User: A tryptophan sits on a helix at this site on a putative acetyltransferase from Alphaproteobacteria, and I have a 66-residue minibinder aimed there.

Target: MLLPLLRQTTPSDWPGLDTLYGDAFPDEELRPLVKDLLEFDRGILSILAEQEGAICGHVIFTMCPVGDEKAAVAALLGPLAVSPSQQCTGIGTALVREGFEQGKAASASIALVLGDPAYYGRFGFTAERRIDPPFPLPEEWTGAWQSVRLSGDGNAPIGPLQVPAPWDKKTYWQP

Starting binder: EEEDDEDEDELFALLKAQFPGMSSFFLKMMIRKFLKSSKFSNLSKEELAKAISRFVAIHGFVVAPD

Co-folded model of the target and the binder:
């Protein structure tokens, strides 16, 4: 079994990321969001997977404060992309777990995702009731807003998630 | 209504082909909310499928779980 190489992205990776997102999401343009987050840079953990010199996966974790706390204690997962040709090889799992390690190293106590519970449950994600998304979700989606503790120390964060400008748009949180 | 049911089935088929690793329950949940939103009432099925795809993809869609 070949494990992918995981590393931080650099600006020179953009052509490979451009190809990855085009392949993984051919009917949807995510590259503006990815580009905005990478250009924002502050608190953005951007991790790629490569195999034999080719980029085959990418994940972003965005470090966010919660409520009135000024420290960015939450790590928001998204986007996550895996090359269609590399599906079912564990790349997505490796990226998410590396993002957890880097988030914890950057002092996040909790990771967050708005995503499929059938998938994210494997990482210990469960429905989040204490941290509010930046915009109200439809009631039907509240089970998809999920968290997992990265650290057992201290009180669980409570209050609204404070996202940076690239994420601060209703269209990302509401239909 | 019967038209909404046909639209849901067509959208599900399109989106499940695009996101085969996503659970059917989650995908249907997403589709139903978009279909009921007045914001999207004037979109073609193709346009609506793209709106749903964008939303799913932004929030950490994973096509290849272990």

Advisor: Every structure and binding effect discussed here is computed, not measured. Each candidate mutates the binder and is compared with the template, the best design so far.

User: What does K33L+F40W do? K33 touches target P138 and W141 and forms a salt bridge with E140, while F40 rests on target P175.

Advisor: It comes out about level in the prediction, so the template stays. The new side chains keep the ring contacts. Binder K36 takes over the salt bridge to E140, which may offset its loss.

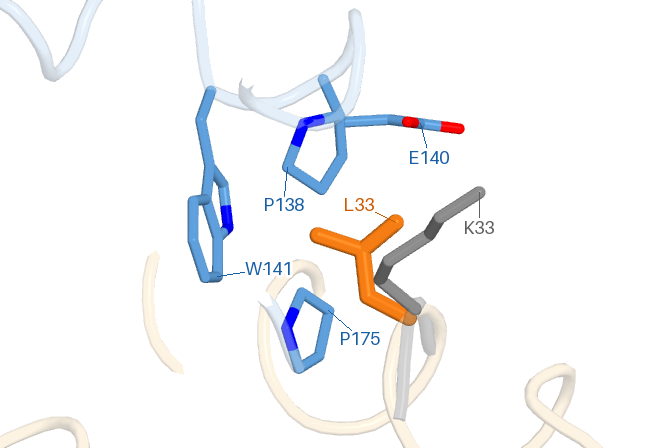
K33L beside target P138, E140, W141 and P175, with the old side chain gray, the new orange and the target blue. Dashes in these pictures mark polar contacts in a single prediction; the text goes by what most predictions agree on, which may be fewer bonds.

User: And K33Q alone, replacing that same salt-bridging lysine?

Advisor: This comes out ahead in the prediction and becomes the template. Q33 lies against target P138, E140 and W141 and hydrogen-bonds to E140. A neutral amide may suit a spot bordered by both an acid and nonpolar rings.

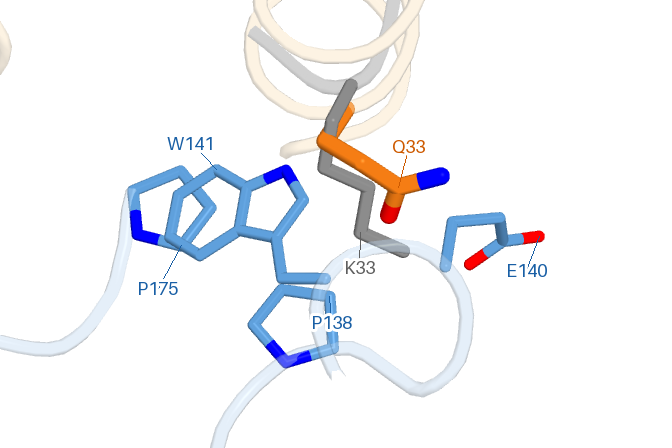
K33Q with target P138, E140, W141 and P175.

User: What about F61L? That loop phenylalanine contacts target L114, G115 and D116.

Advisor: The prediction puts it behind. Leucine keeps only G115, and binder A57 loses target L30, so it seems to shed contacts with nothing in return.

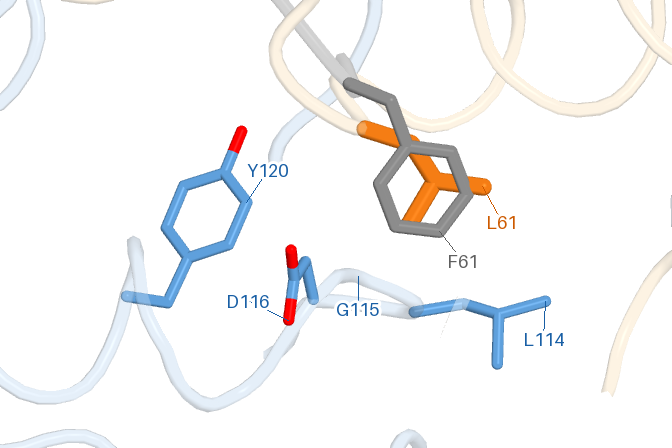
F61L with target L114, G115, D116 and Y120.

User: F34, in helix 2, leans on target W141 and P175. How does F34S fare?

Advisor: Far behind, with no reliably predicted placement of the binder. Serine is probably too small and polar to replace a ring between those two residues.

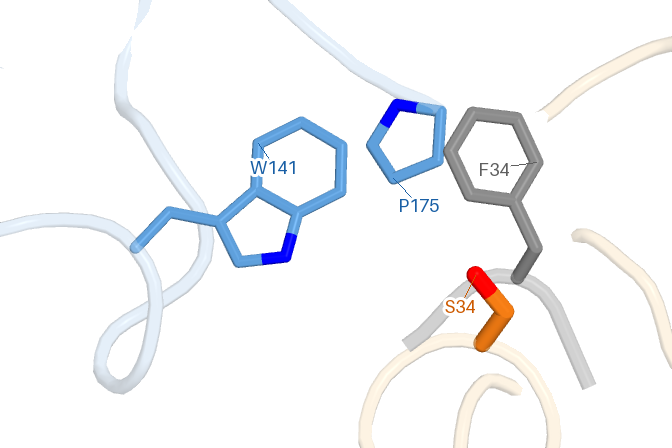
F34S with target W141 and P175.

User: In helix 3, I58 sits among target L30, L33, W167 and Y172. What happens with I58Q?

Advisor: It falls behind in the prediction. Glutamine keeps these neighbours except W167, but burying an amide among such hydrophobic side chains is likely costly.

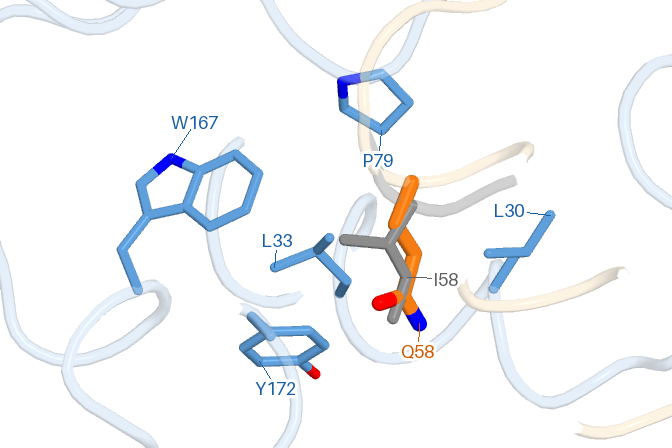
I58Q with target L30, L33, P79, W167 and Y172.

User: And Q33M+F55I? Q33 hydrogen-bonds to target E140, and F55 meets target L114, W141, Y172, W173 and Q174.

Advisor: The pair comes out far behind, and the modelled complex is uncertain. Removing a ring from that aromatic pocket is a plausible cause, but neither mutation is isolated.

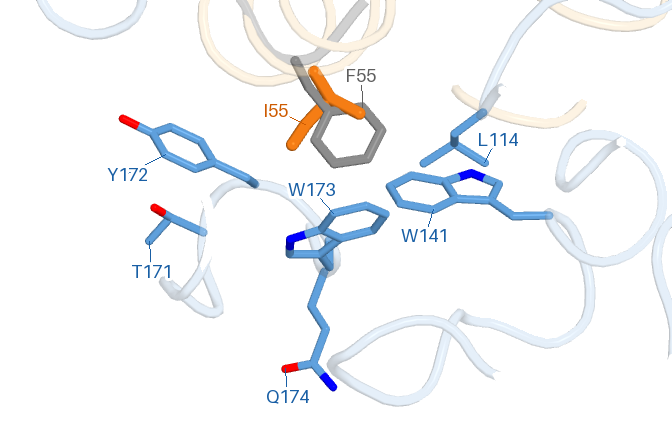
F55I with target L114, W141, T171, Y172, W173 and Q174.

User: Near the binder's tail, A64 touches target Q87. What does A64Y do?

Advisor: The prediction is essentially unchanged, and the template stands. Tyrosine still meets just Q87, so the extra bulk apparently finds nothing to fill.

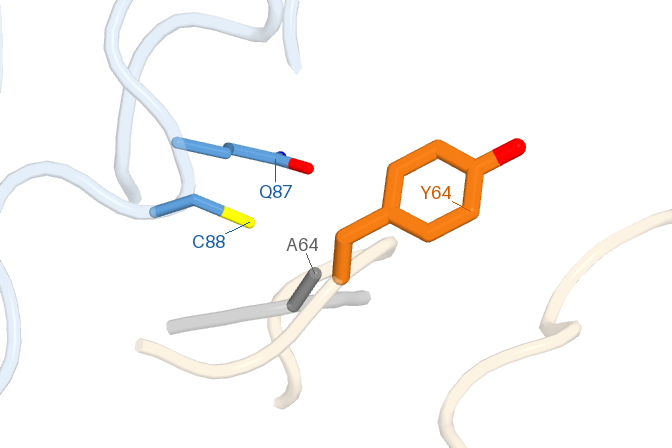
A64Y with target Q87 and C88.

User: What about S23L? This loop serine hydrogen-bonds to target D116 through both backbone and side chain.

Advisor: It lands far behind in the prediction, without a dependable binding position. Leucine has no hydroxyl to offer the aspartate, which probably explains it.

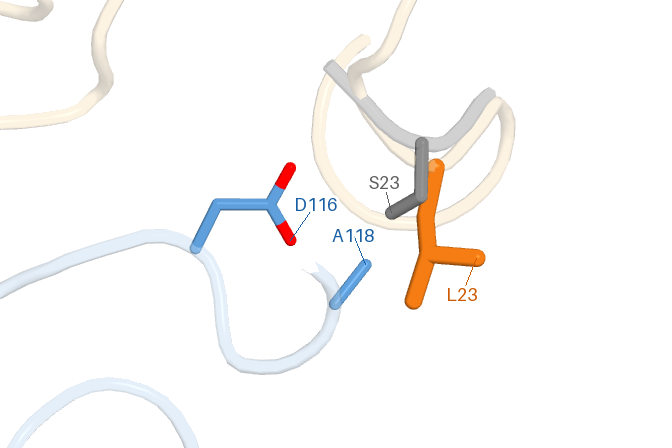
S23L with target D116 and A118.

User: H59 contacts target L114, W167 and W173 and hydrogen-bonds to the backbone of Y172. How does H59E do?

Advisor: The prediction leaves it far behind and cannot settle on a complex. Glutamate would bring a negative charge into hydrophobic surroundings, and it cannot ordinarily donate a hydrogen bond as histidine can.

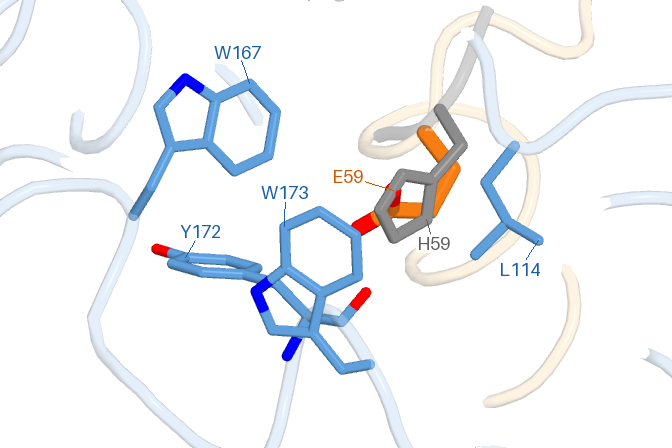
H59E with target L114, W167, Y172 and W173.

User: And G21A+A64M? G21 only grazes target D116, and A64 touches target Q87.

Advisor: It comes out about even, so neither mutation is kept. A21 makes no lasting contact, while M64 reaches target Y119 and forms a backbone hydrogen bond to Q87. Both positions look peripheral.

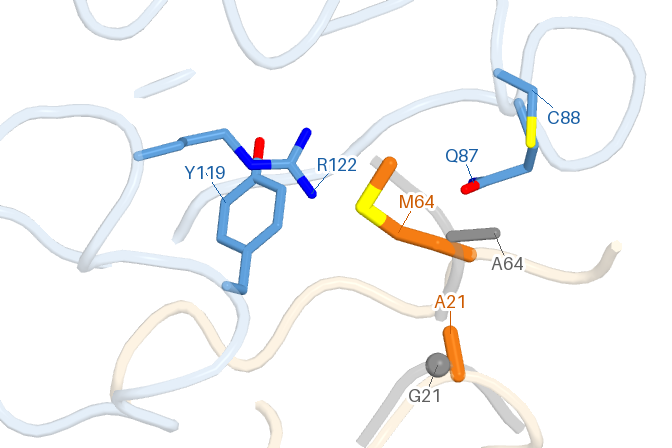
A64M and G21A with target Q87, C88, Y119 and R122.

User: M29 lies against target E140 and W141. What comes of M29R?

Advisor: This candidate trails in the prediction. Arginine touches E140 without forming a salt bridge and loses W141, so it may give up the tryptophan for no gain.

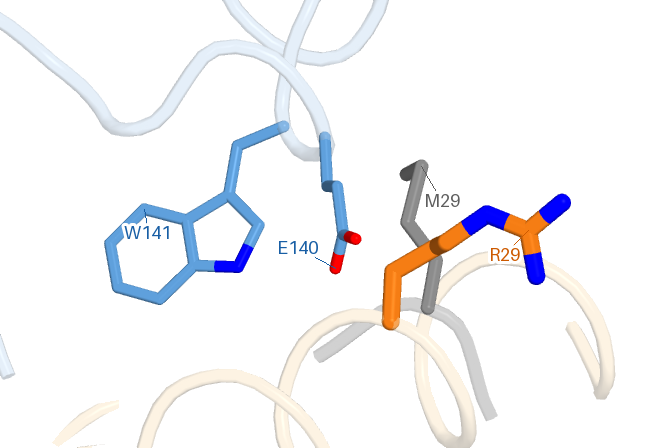
M29R with target E140 and W141.

User: What about K39I, where the lysine brushes target T171 and P175?

Advisor: It comes out behind. Isoleucine only skims P175, and such faint contacts don't explain the predicted drop.

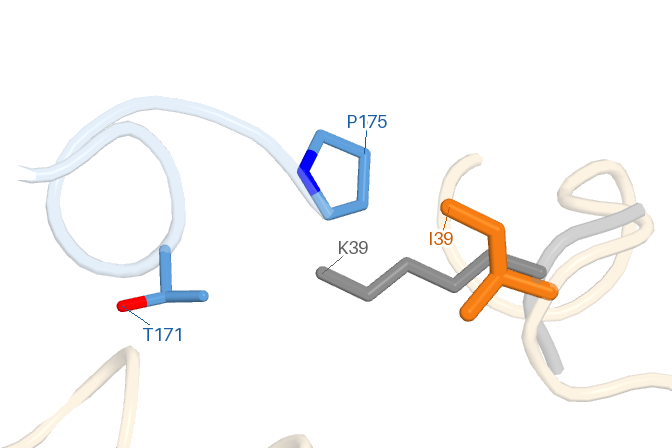
K39I with target T171 and P175.

User: Back at F61, against target L114, G115 and D116, what does F61Q do?

Advisor: It comes out far ahead in the prediction and is the new template. Q61 makes only glancing contact with target F25, L80, D116 and Y120, and a few contacts elsewhere disappear, so the contacts don't explain the gain. Since leucine fell behind, polarity may matter more than smaller size.

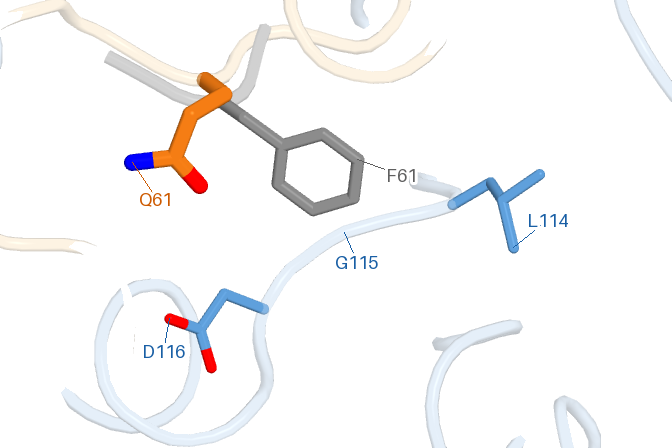
F61Q with target L114, G115 and D116.

User: On this template, S23 still hydrogen-bonds to target D116. How does S23L fare here?

Advisor: Again the prediction puts it far behind. This time the binder has a defined position, with L23 against target A118 and both bonds to D116 gone. That supports the idea that those bonds matter.

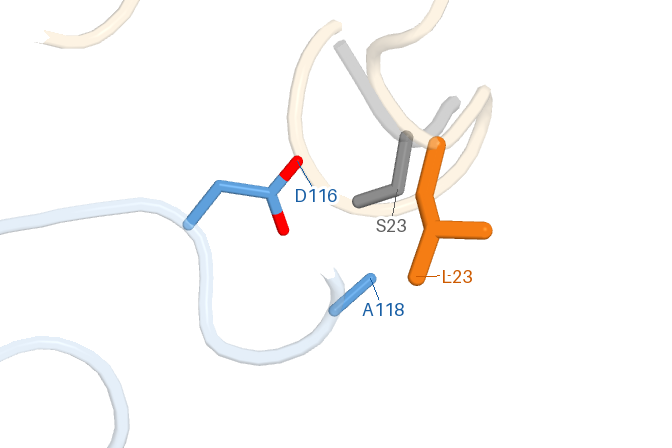
S23L on the Q61 template, with target D116 and A118.

User: And F26M+S37G? F26 covers target G115, D116 and A144, while S37 lightly meets target P175.

Advisor: Together they come out far behind, with no trustworthy modelled arrangement. Methionine lacks the flat ring and glycine may loosen the loop, so either could be responsible.

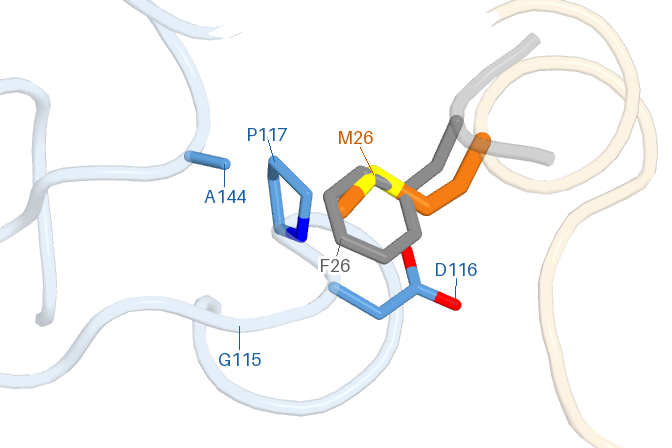
F26M with target G115, D116, P117 and A144.

User: What about Q18R+M29A? Q18, in helix 1, has no stable target contact, and M29 touches target E140 and W141.

Advisor: The pair moves ahead in the prediction and becomes the template. R18 forms a salt bridge with target E28 and a hydrogen bond to the backbone of A24. A29 touches target E140 and makes a backbone hydrogen bond to W141, the residue arginine lost, and binder R32 now pairs with E140. The added charge pairs may help, but neither mutation can be credited alone.

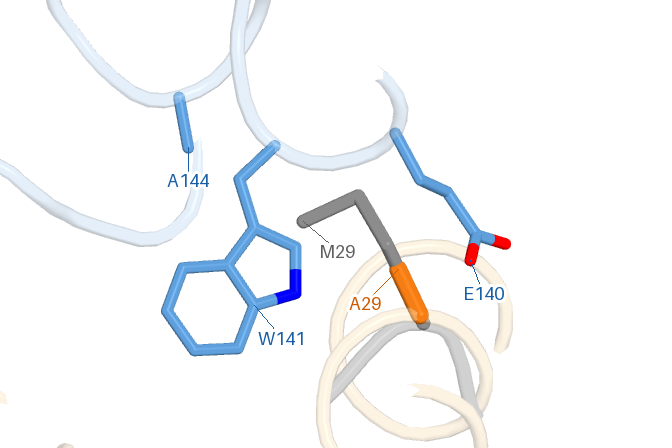
M29A with target E140, W141 and A144.

User: Which design is best overall?

Advisor: The one carrying Q18R+M29A+K33Q+F61Q, which comes out far ahead of the start with a confidently predicted interface.

Final binder: EEEDDEDEDELFALLKARFPGMSSFFLKAMIRQFLKSSKFSNLSKEELAKAISRFVAIHGQVVAPD

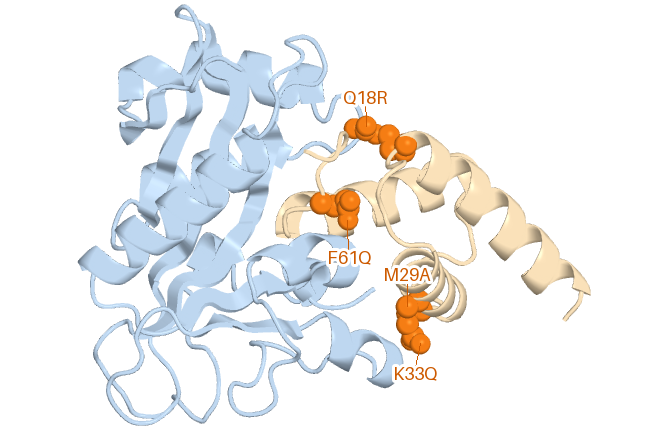
The final complex, with the target pale blue, the binder pale orange and side chains that differ from the start as orange spheres.

User: So what does this target want from a binder?

Advisor: The predictions favor a hydrophobic centre with polar partners around it. Binder F34 covers target W141 and P175, I58 sits against target L30, L33 and Y172, and H59 fits by the target's tryptophans while bonding to the Y172 backbone. The rings of binder F26 and F55 also look worth keeping, though each was changed only in a pair.

Around that centre, they favor serine at binder position 23 for target D116, glutamine at 33 for target E140, and glutamine at 61. Arginine at 18, facing target E28, is favored together with alanine at 29, while 64 tolerates larger side chains.

They disfavor serine at 34, glutamine at 58, glutamate at 59, arginine at 29, isoleucine at 39, and leucine at 23 or 61.